# Editing an antibody Fv against a transcriptional regulator

The target, a transcriptional regulator or one domain of it: MEKSIARNISEARRIETWLHSQITEMGTTNVAKVAGVNKSTVSRWREKLVPNMSLLLAILLANREAGKGDMEA

The starting antibody Fv: VH: QVQLVQSGAEVKKPGASVKVSCKASGYTFTDSYMVWVRQAPGQGLEWMGDLYPLLDMKFYSENFKGRVTMTRDTSTSTVYMELSSLRSEDTAVYYCARYRESIGIILHWGQGTLVTVSS VL: DIQMTQSPSSLSASVGDRVTITCQASQDIDNHLSWYQQKPGKAPKLLIYYADSLADGVPSRFSGSGSGQDYTLTISSLQPEDFATYYCLQLFDPYLTFGQGTKLEIK

Predicted starting complex, target first:
């Protein structure tokens, strides 16, 4: 596996952990209420949407940093 | 060139709080985590937590039991670490460092800030 | 949290010796491991990242190896300036963990 791919997966774990903590801090019920969905929908987001979005965000943030030309692996 | 400049040494009494600053230059402040690592006299390195300035995304070590708070000011490219309810075992040198998560390195370190907690 | 255990805690060696220092993680960290050197009164210096990649400006006598839970830093021919304390750091978990350190002393 390429080093950049492995680091993107590691960053995705950090972002996912953070997103779960933010959902927990606000409260799943409150997130559901504000979003206009059932509480079970928010639970499905935590299982599928949050992991996938975390990986996407990790990739996009890494690309933003690489475009600055500061340092390479 | 990347520079991280920390605030000066502090002497505190038990029960007080300390706030150490770390001003960054030479890179895009919002694109890298800032990590805080401390080292008590004669002891090893201890990760305290880190902050991603773009999103204000924070991670704290459980070893500090909610006594640590990290904040940032993007207008001055500065990160702050505040440690409350100080004890004598918090006597240490506190470092900030630039953590480039995308490549998994911590390369640029501040000069360190000695915090002494004594009665 | 992932625990990192370094061995040995201290080590005496002579100039020219081959030295190895190990780190064991409490779980698989998939090569997300870096090595740092620290001299008294100085900030740590990066030696190795991603288990085996040599940082810029670090002498080629330093090398890293390992996978899974077990990682090794090797100094192929010890020089006088290599007497320092060495730390591993895992960057797999969102909560980072240093090893306890290995103090390398002159024999």
């Amino acid at each position: 596996m390429e080093k950049s791919i492995a680091r993107n997966i590691s960053e995705a774990r950090r972002i996912e952990t953070w997103l779960h903590s933010q959902i927990t801090e606000m409260g799943t019920t409150n997130v559901a209420k504000v979003a206009g969905v059932n509480k079970s929908t928010v639970s499905r987001w935590r299982e599928k949407l949050v992991p996938n979005m975390s990986l996407l965000l990790a990739i996009l943030l890494a690309n933003r940093e690489a475009g600055k030309g500061d340092m390479e692996a | 060139q990347v520079q991280l400049v920390q605030s000066g040494a502090e002497v505190k009494k038990p029960g007080a709080s300390v706030k150490v600053s770390c001003k960054a230059s030479g890179y895009t402040f919002t694109d890298s985590y800032m990590v805080w690592v401390r080292q008590a006299p004669g002891q090893g390195l201890e990760w305290m937590g880190d902050l991603y300035p773009l999103l204000d995304m924070k991670f704290y070590s459980e070893n500090f039991k909610g006594r640590v708070t990290m904040t940032r000011d993007t207008s001055t490219s500065t990160v702050y670490m505040e440690l409350s309810s100080l004890r004598s075992e918090d006597t240490a040198v506190y470092y900030c460092a630039r953590y480039r998560e995308s490549i998994g390195i911590i390369l640029h370190w501040g000069q360190g800030t000695l915090v002494t907690v004594s009665s | 949290d992932i625990q990192m255990t370094q061995s040995p805690s201290s080590l005496s060696a002579s100039v020219g010796d081959r030295v190895t220092i190990t780190c064991q993680a409490s779980q698989d960290i998939d090569n997300h491991l870096s090595w740092y050197q620290q001299k008294p009164g100085k900030a740590p210096k990066l030696l190795i990242y991603y288990a085996d990649s040599l940082a810029d400006g670090v002498p080629s006598r330093f090398s890293g190896s390992g996978s899974g839970q077990d990682y090794t830093l090797t100094i192929s021919s010890l020089q006088p300036e290599d007497f320092a304390t060495y730390y591993c750091l895992q960057l797999f978990d969102p909560y980072l963990t240093f090893g306890q350190g290995t103090k390398l002393e002159i024999k």

The site is mostly helical. One stretch presents Lys3, Ala6, Arg7, Ser10, Glu11, Arg13, Arg14, Ile15 and Trp18. Another presents Leu61, Ala62, Arg64 and Glu65, followed by a loop bearing Lys68, Asp70 and Met71.

Antibody residues are marked HC (heavy chain) or LC (light chain) and numbered sequentially along each chain; unmarked residues are the target's. Each round edits the template, meaning the best design so far, and its edits carry forward only if they improve on it. All structures and binding changes here come from computation, not laboratory measurement.

## Round 1

Q: HC Phe59, in CDR-H2, rests against Arg14, Thr17 and Trp18. Does HC Phe59Leu render the antibody less effective at binding, as predicted?

A: Yes, far less effective, and the template stays. The variant cannot be placed reliably on the target. Leucine is hydrophobic too, but probably cannot replace a broad, flat ring beside arginine and tryptophan.

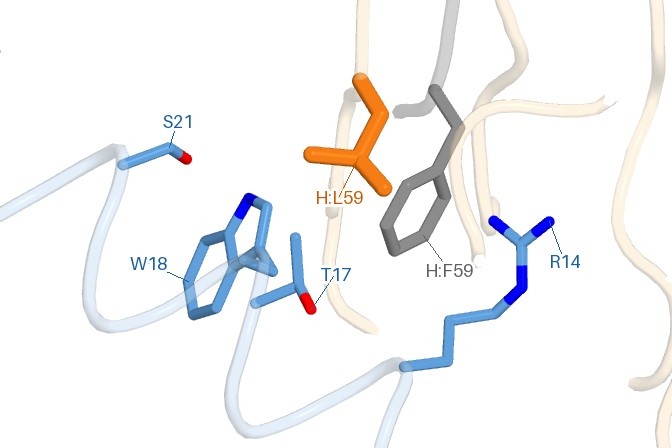
HC Phe59Leu beside Arg14, Thr17, Trp18 and Ser21, with the old side chain gray, the new one orange and target residues blue. Dashes in these pictures mark polar contacts in a single prediction; only those that persist from model to model count as bonds in the text.

## Round 2

Q: HC Ser32 (CDR-H1) grazes Glu65. LC His32 (CDR-L1) lies against Ala6 and Arg7, hydrogen-bonding to the latter. LC Phe92 (CDR-L3) meets Arg13 through packing and a backbone hydrogen bond. After HC Ser32Asn/LC His32Asp/LC Phe92Glu, does predicted binding go down?

A: Yes, steeply, so the edits are dropped. No dependable complex emerges. Acids near arginines look attractive, but may not repay the loss of two rings. No single edit can be blamed.

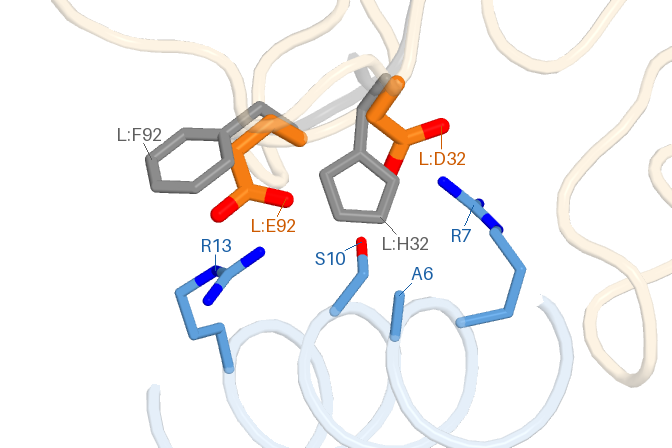
LC Phe92Glu and LC His32Asp laid onto the template's pose, with Ala6, Arg7, Ser10 and Arg13.

## Round 3

Q: In CDR-H2, HC Leu54 leans on Arg64, while HC Phe59 covers Arg14, Thr17 and Trp18. Does HC Leu54Phe/HC Phe59Leu leave predicted affinity intact?

A: No, it drops sharply, and the template stands. The binding geometry is uncertain. HC Phe59Leu did the same alone, so we learn only that HC Phe54 does not rescue it.

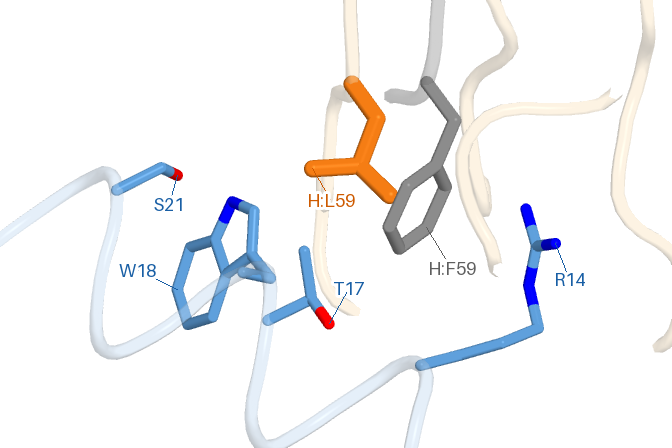
HC Phe59Leu with Arg14, Thr17, Trp18 and Ser21.

## Round 4

Q: HC Met57 (CDR-H2) contacts Ile15 and Trp18. HC Glu101 (CDR-H3) has a salt bridge and backbone hydrogen bond to Arg7, hydrogen-bonds to Ser10 and the Glu11 backbone, and touches Arg14 and the like-charged Glu11. True or false: HC Met57Ile/HC Glu101Thr is predicted to bind less tightly than the template.

A: True, much less tightly; neither edit is kept. The model finds no convincing placement. Both replacements are shorter and branch near the backbone, so either might fall short of its partners.

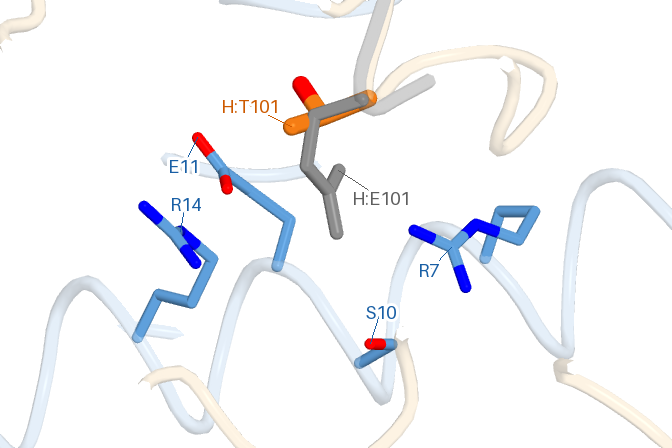
HC Glu101Thr laid onto the template's pose, with Arg7, Ser10, Glu11 and Arg14.

## Round 5

Q: LC Pro94, in CDR-L3, sits against Arg14 and Thr17, with a backbone hydrogen bond to Arg14. Comment on whether LC Pro94Asn favours or disfavours predicted binding.

A: It favours binding, and the variant becomes the template. LC Asn94 keeps both Arg14 contacts and adds hydrogen bonds to Thr17 and the Arg14 backbone. Its amide probably satisfies polar groups that proline's ring cannot. Elsewhere, HC Leu55 reaches Trp18 as HC Phe59 leaves it, and LC Tyr49 and LC Asp56 meet Met71.

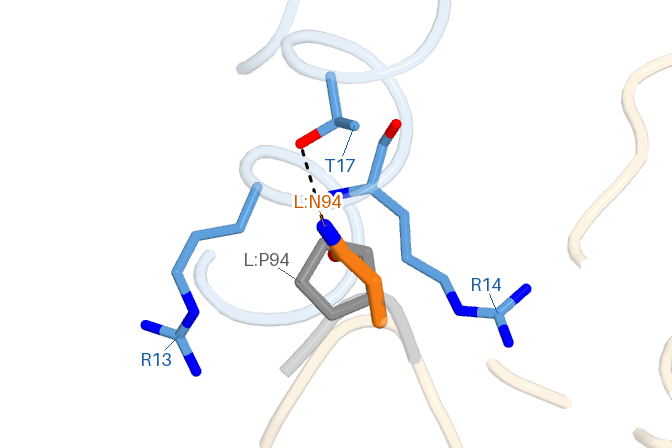
LC Pro94Asn with Arg13, Arg14 and Thr17.

## Round 6

Q: LC Leu96, in CDR-L3, only brushes Arg14. Does LC Leu96Phe make the antibody a less effective binder in the model?

A: Yes, markedly, and the edit is set aside. There is no trustworthy structure to explain why. The larger ring may not fit among its present neighbours.

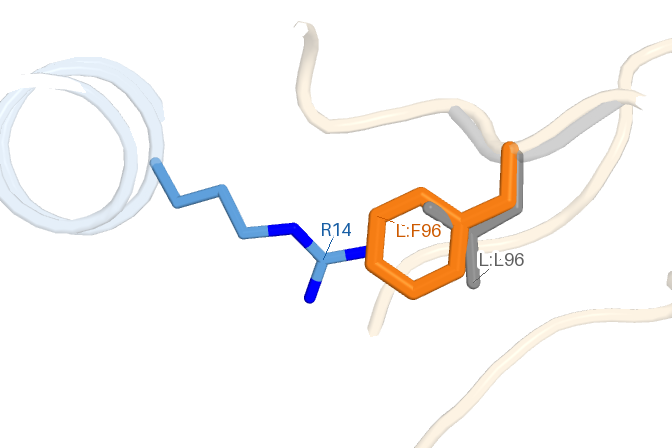
LC Leu96Phe laid onto the template's pose, with Arg14.

## Round 7

Q: HC Leu55 (CDR-H2) touches Trp18. HC Glu101 holds Arg7 by a salt bridge and a backbone hydrogen bond; it also bonds to the Glu11 backbone while pressing close to that residue's negative charge. After HC Leu55Ile/HC Glu101His, does predicted binding go down?

A: No, it goes up, and both edits enter the template. HC Ile55 still touches Trp18. HC His101 gives up the salt bridge, but its backbone hydrogen-bonds to Arg7 and Glu65, and it nestles among Glu11, Leu61, Ala62 and Glu65. HC Asp31 and HC Ser102 gain contact with Glu65, while several Met71 contacts disappear. Removing an acid from between two glutamates plausibly helps, though this round cannot separate the edits.

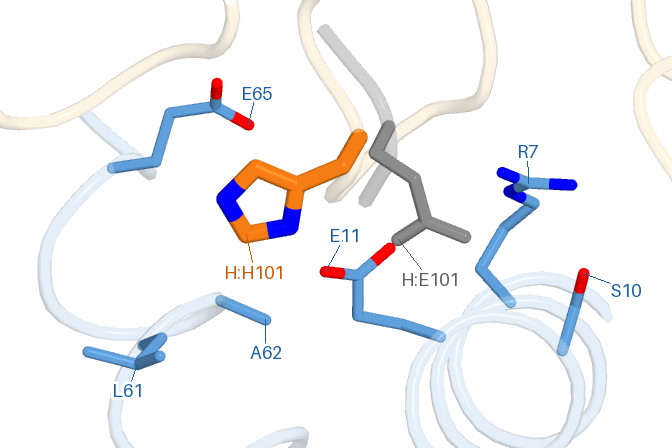
HC Glu101His with Arg7, Ser10, Glu11, Leu61, Ala62 and Glu65.

## Round 8

Q: HC Tyr33, in CDR-H1, hydrogen-bonds to Glu11 and lies against Glu11 and Arg14. Does HC Tyr33Phe leave the computed affinity intact?

A: No, affinity drops, and tyrosine stays. HC Phe33 loses the hydrogen bond and only skims both residues. HC Tyr99 picks up a bond to Glu11, but other contacts with Glu65 and Asp70 are lost. The hydroxyl seems to hold the ring in place.

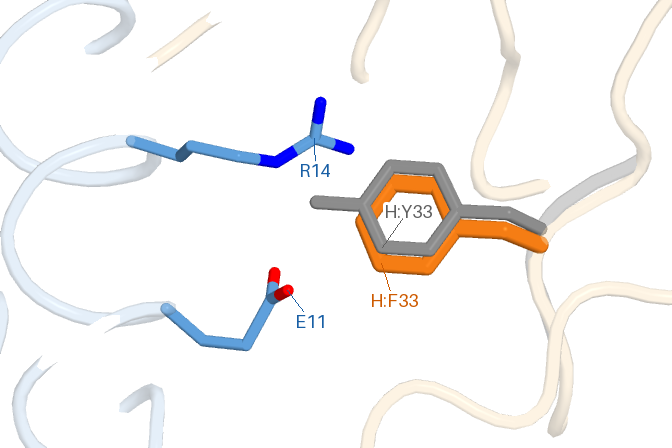
HC Tyr33Phe with Glu11 and Arg14.

## Round 9

Q: HC Leu54 rests on Arg64. True or false: HC Leu54Ser is expected to bind less tightly than the template.

A: True, by a wide margin, so leucine remains. The variant has no well-defined position on the target. Arginine's long stem offers a nonpolar surface, which small, polar serine probably cannot cover.

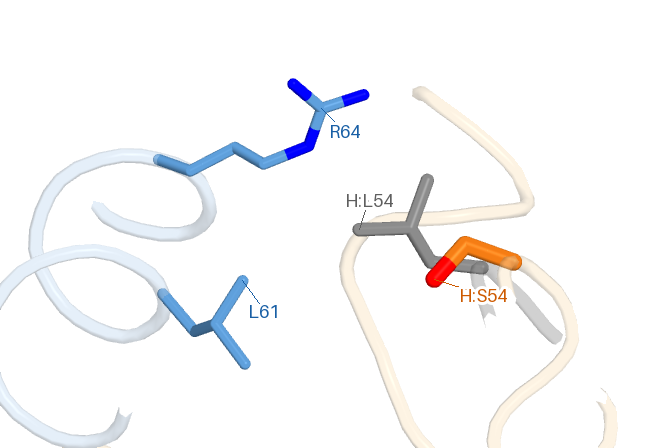
HC Leu54Ser laid onto the template's pose, with Leu61 and Arg64.

## Round 10

Q: In the current template, HC Ser32 hydrogen-bonds to Glu65. Comment on whether HC Ser32Ile favours or disfavours modelled binding.

A: It strongly disfavours binding and is discarded. HC Ile32 cannot make that bond and hardly reaches Glu65. HC Asp31, HC His101 and HC Ser102 also lose their packing against Glu65, with HC His101 shifting toward Ser10, Glu11 and Arg14. A bulky, nonpolar group here apparently unsettles the whole cluster.

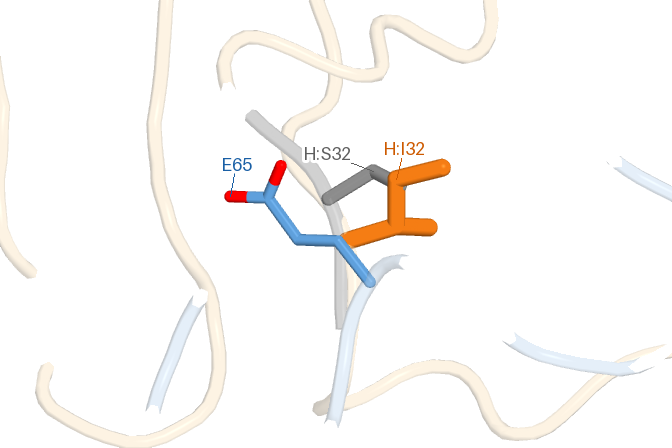
HC Ser32Ile with Glu65.

## Round 11

Q: HC Phe59 now contacts just Arg14. Does HC Phe59Leu render this template less effective at binding, by prediction?

A: Yes, far less, and it is again rejected. HC Leu59 still touches Arg14, and HC Asp31 gains Lys68, so the contacts do not explain the loss. An aromatic face may simply suit arginine's flat, charged end better.

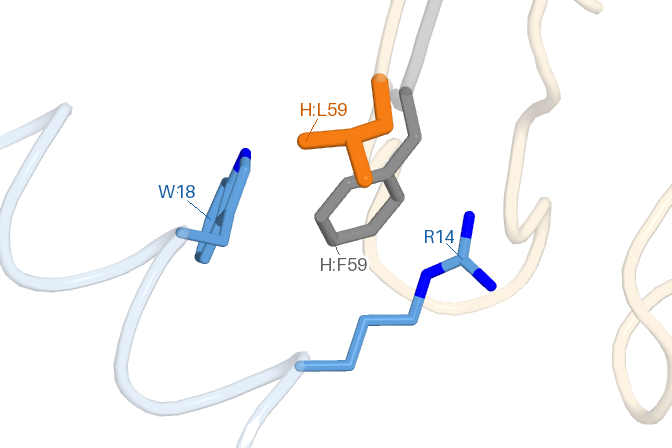
HC Phe59Leu with Arg14 and Trp18.

## Round 12

Q: HC Asp31 (CDR-H1) touches Arg64 and Glu65 and forms a salt bridge with Arg64. HC Met57 contacts Ile15 and Trp18. LC His32 touches Ala6 and bonds to Arg7. After HC Asp31Arg/HC Met57Phe/LC His32Tyr, does predicted binding go down?

A: Yes, a long way; the template is unchanged. No credible arrangement is found. Reversing the charge opposite Arg64 is one suspect, but either new ring could also crowd the interface.

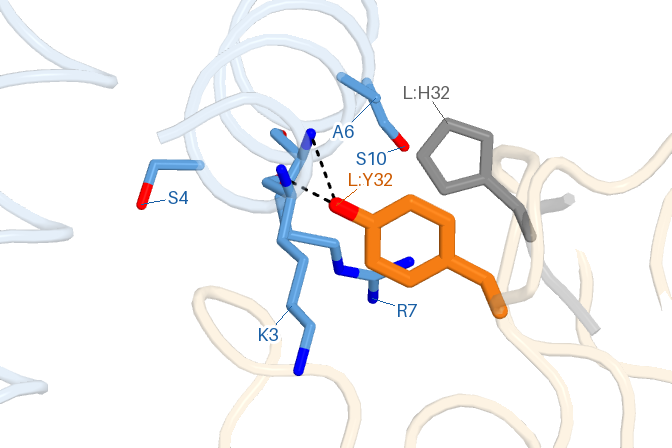
LC His32Tyr with Lys3, Ser4, Ala6, Arg7 and Ser10.

## Round 13

Q: HC Tyr33 spans Glu11 and Arg14, hydrogen-bonding to Glu11. Does HC Tyr33Arg leave predicted affinity intact?

A: No, it falls heavily, and the edit is not retained. HC Arg33 forms a salt bridge with Glu11 but brings its positive charge up against Arg14, and LC His32 loses its bond to Arg7. Between opposite charges, a neutral hydrogen-bonding ring appears to fit better.

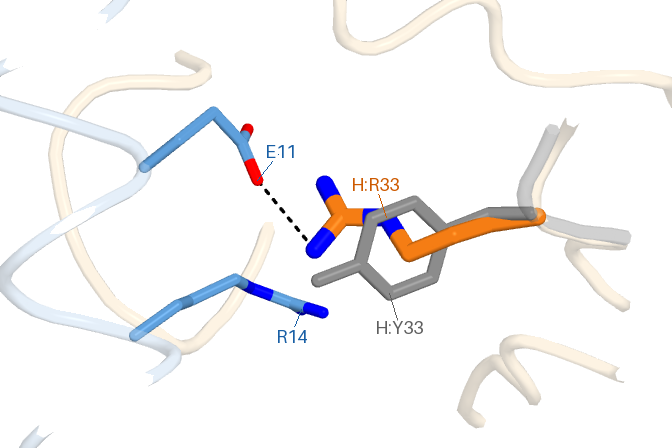
HC Tyr33Arg with Glu11 and Arg14.

## Round 14

Q: HC Tyr33 engages Glu11 and Arg14. HC His101 sits among Glu11, Leu61, Ala62 and Glu65, with backbone bonds to Arg7 and Glu65. True or false: HC Tyr33Ile/HC His101Asp is predicted to bind less tightly than the template.

A: True, far less tightly, and both edits are dropped. The complex is left unresolved. Isoleucine lacks tyrosine's hydroxyl and ring, while aspartate would put negative charge near two glutamates; either could be responsible.

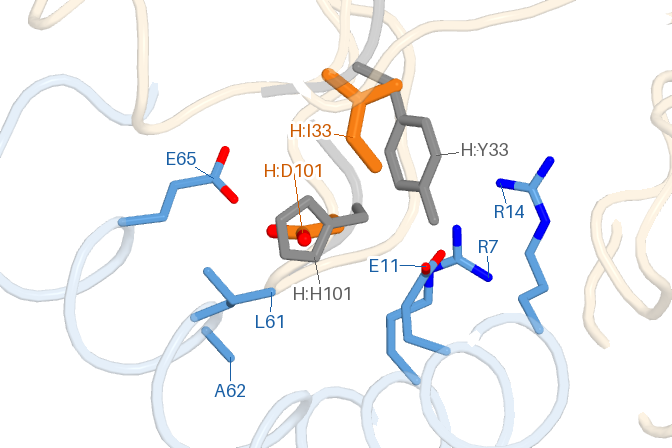
HC His101Asp and HC Tyr33Ile with Arg7, Glu11, Arg14, Leu61, Ala62 and Glu65.

## Round 15

Q: HC Tyr52 (CDR-H2) contacts Leu61, while LC Tyr95 and LC Leu96 (CDR-L3) both graze Arg14. Comment on whether HC Tyr52Leu/LC Tyr95Pro/LC Leu96Phe favours or disfavours predicted binding.

A: It favours binding, and all three edits join the template. HC Leu52 keeps the Leu61 contact, LC Pro95 has no consistent partner on the target, and LC Phe96 settles against Arg14. HC Phe59 regains Trp18 and HC Tyr99 engages Glu11, although HC Tyr33 stops packing against Glu11 and LC Asn94 loses a backbone bond to Arg14.

LC Leu96Phe alone fared badly in round 6. The neighbouring proline may reshape the loop to admit the ring, but other positions have changed too, so no edit earns individual credit.

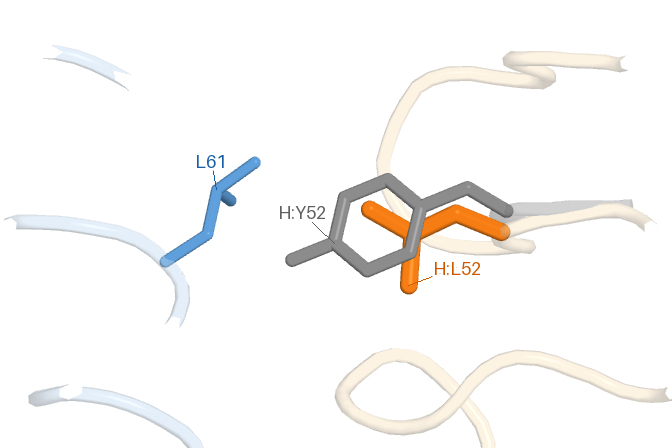
HC Tyr52Leu with Leu61.

## Round 16

Q: HC Leu54 leans on Arg64. In CDR-H3, HC Tyr99 hydrogen-bonds to Arg7 and Glu11, and HC Arg100 lies along Glu65. Does HC Leu54Tyr/HC Tyr99Lys/HC Arg100Ser make the antibody less effective at binding in the model?

A: Yes, much less effective, so the template holds. The variant's placement is unreliable. Lysine might repel Arg7, serine might lose Glu65, and tyrosine might crowd Arg64; these effects cannot be separated.

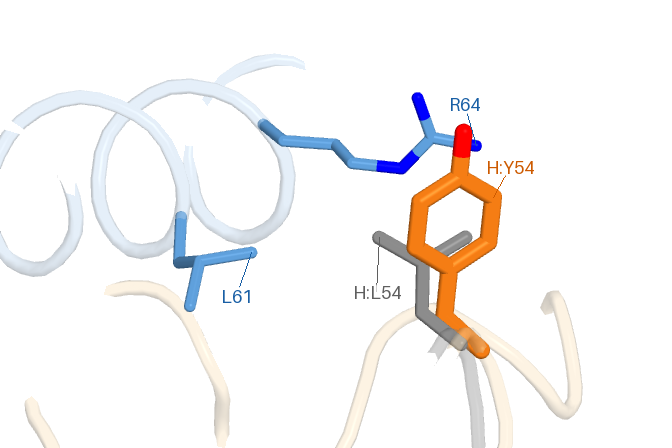
HC Leu54Tyr laid onto the template's pose, with Leu61 and Arg64.

## Round 17

Q: HC His101 touches Glu11, Ala62 and Glu65, and its backbone bonds to Arg7 and Glu65. After HC His101Glu, does predicted binding go down?

A: Yes, greatly, and histidine stays. HC Glu101 restores the Arg7 salt bridge but again crowds the like-charged Glu11. It loses Ala62 and Glu65, and HC Ser102 also stops packing against Glu65. This lone reversal shows that the model prefers histidine here, and suggests it contributed to the gain in round 7.

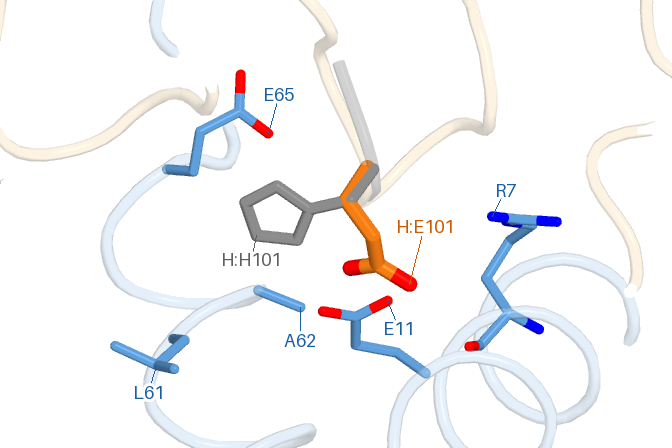
HC His101Glu with Arg7, Glu11, Leu61, Ala62 and Glu65.

## The best design

The best design is the template from round 15, carrying HC Tyr52Leu/HC Leu55Ile/HC Glu101His and LC Pro94Asn/LC Tyr95Pro/LC Leu96Phe. It is predicted to bind far better than the starting Fv, with a confidently modelled interface.

Its sequence: VH: QVQLVQSGAEVKKPGASVKVSCKASGYTFTDSYMVWVRQAPGQGLEWMGDLLPLIDMKFYSENFKGRVTMTRDTSTSTVYMELSSLRSEDTAVYYCARYRHSIGIILHWGQGTLVTVSS VL: DIQMTQSPSSLSASVGDRVTITCQASQDIDNHLSWYQQKPGKAPKLLIYYADSLADGVPSRFSGSGSGQDYTLTISSLQPEDFATYYCLQLFDNPFTFGQGTKLEIK

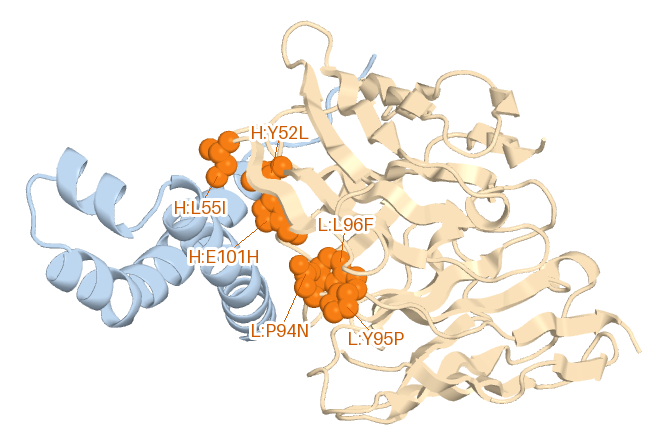
The whole final complex, with the target pale blue, the antibody pale orange and side chains that differ from the start as orange spheres.

## What this target wants

The predictions favour a binder that grips both helical stretches, with neutral side chains where opposite charges lie close together. Around Arg7, Glu11 and Glu65, that means histidine at HC 101, a hydroxyl-bearing ring at HC 33 and a small hydrogen-bond donor, serine, at HC 32. Around Arg14, they favour an aromatic ring at HC 59 and an amide at LC 94. Phenylalanine at LC 96 is supported only together with LC Pro95 and HC Leu52.

Nonpolar CDR-H2 side chains cover the rest: HC Leu54 on Arg64, HC Leu52 on Leu61, and HC Ile55 and HC Met57 on Trp18. Only HC Leu54 among these was tested by a lone edit. The best model also retains salt bridges from HC Asp31 to Arg64, HC Asp50 to Arg14 and HC Arg98 to Asp70, and hydrogen bonds from LC His32 and HC Tyr99 to Arg7.

The predictions disfavour trading HC Phe59 for leucine, shrinking HC Leu54 to serine, putting nonpolar bulk at HC 32 and removing the hydroxyl at HC 33. They also warn against a salt bridge that puts like charges side by side, as arginine does at HC 33 and glutamate at HC 101.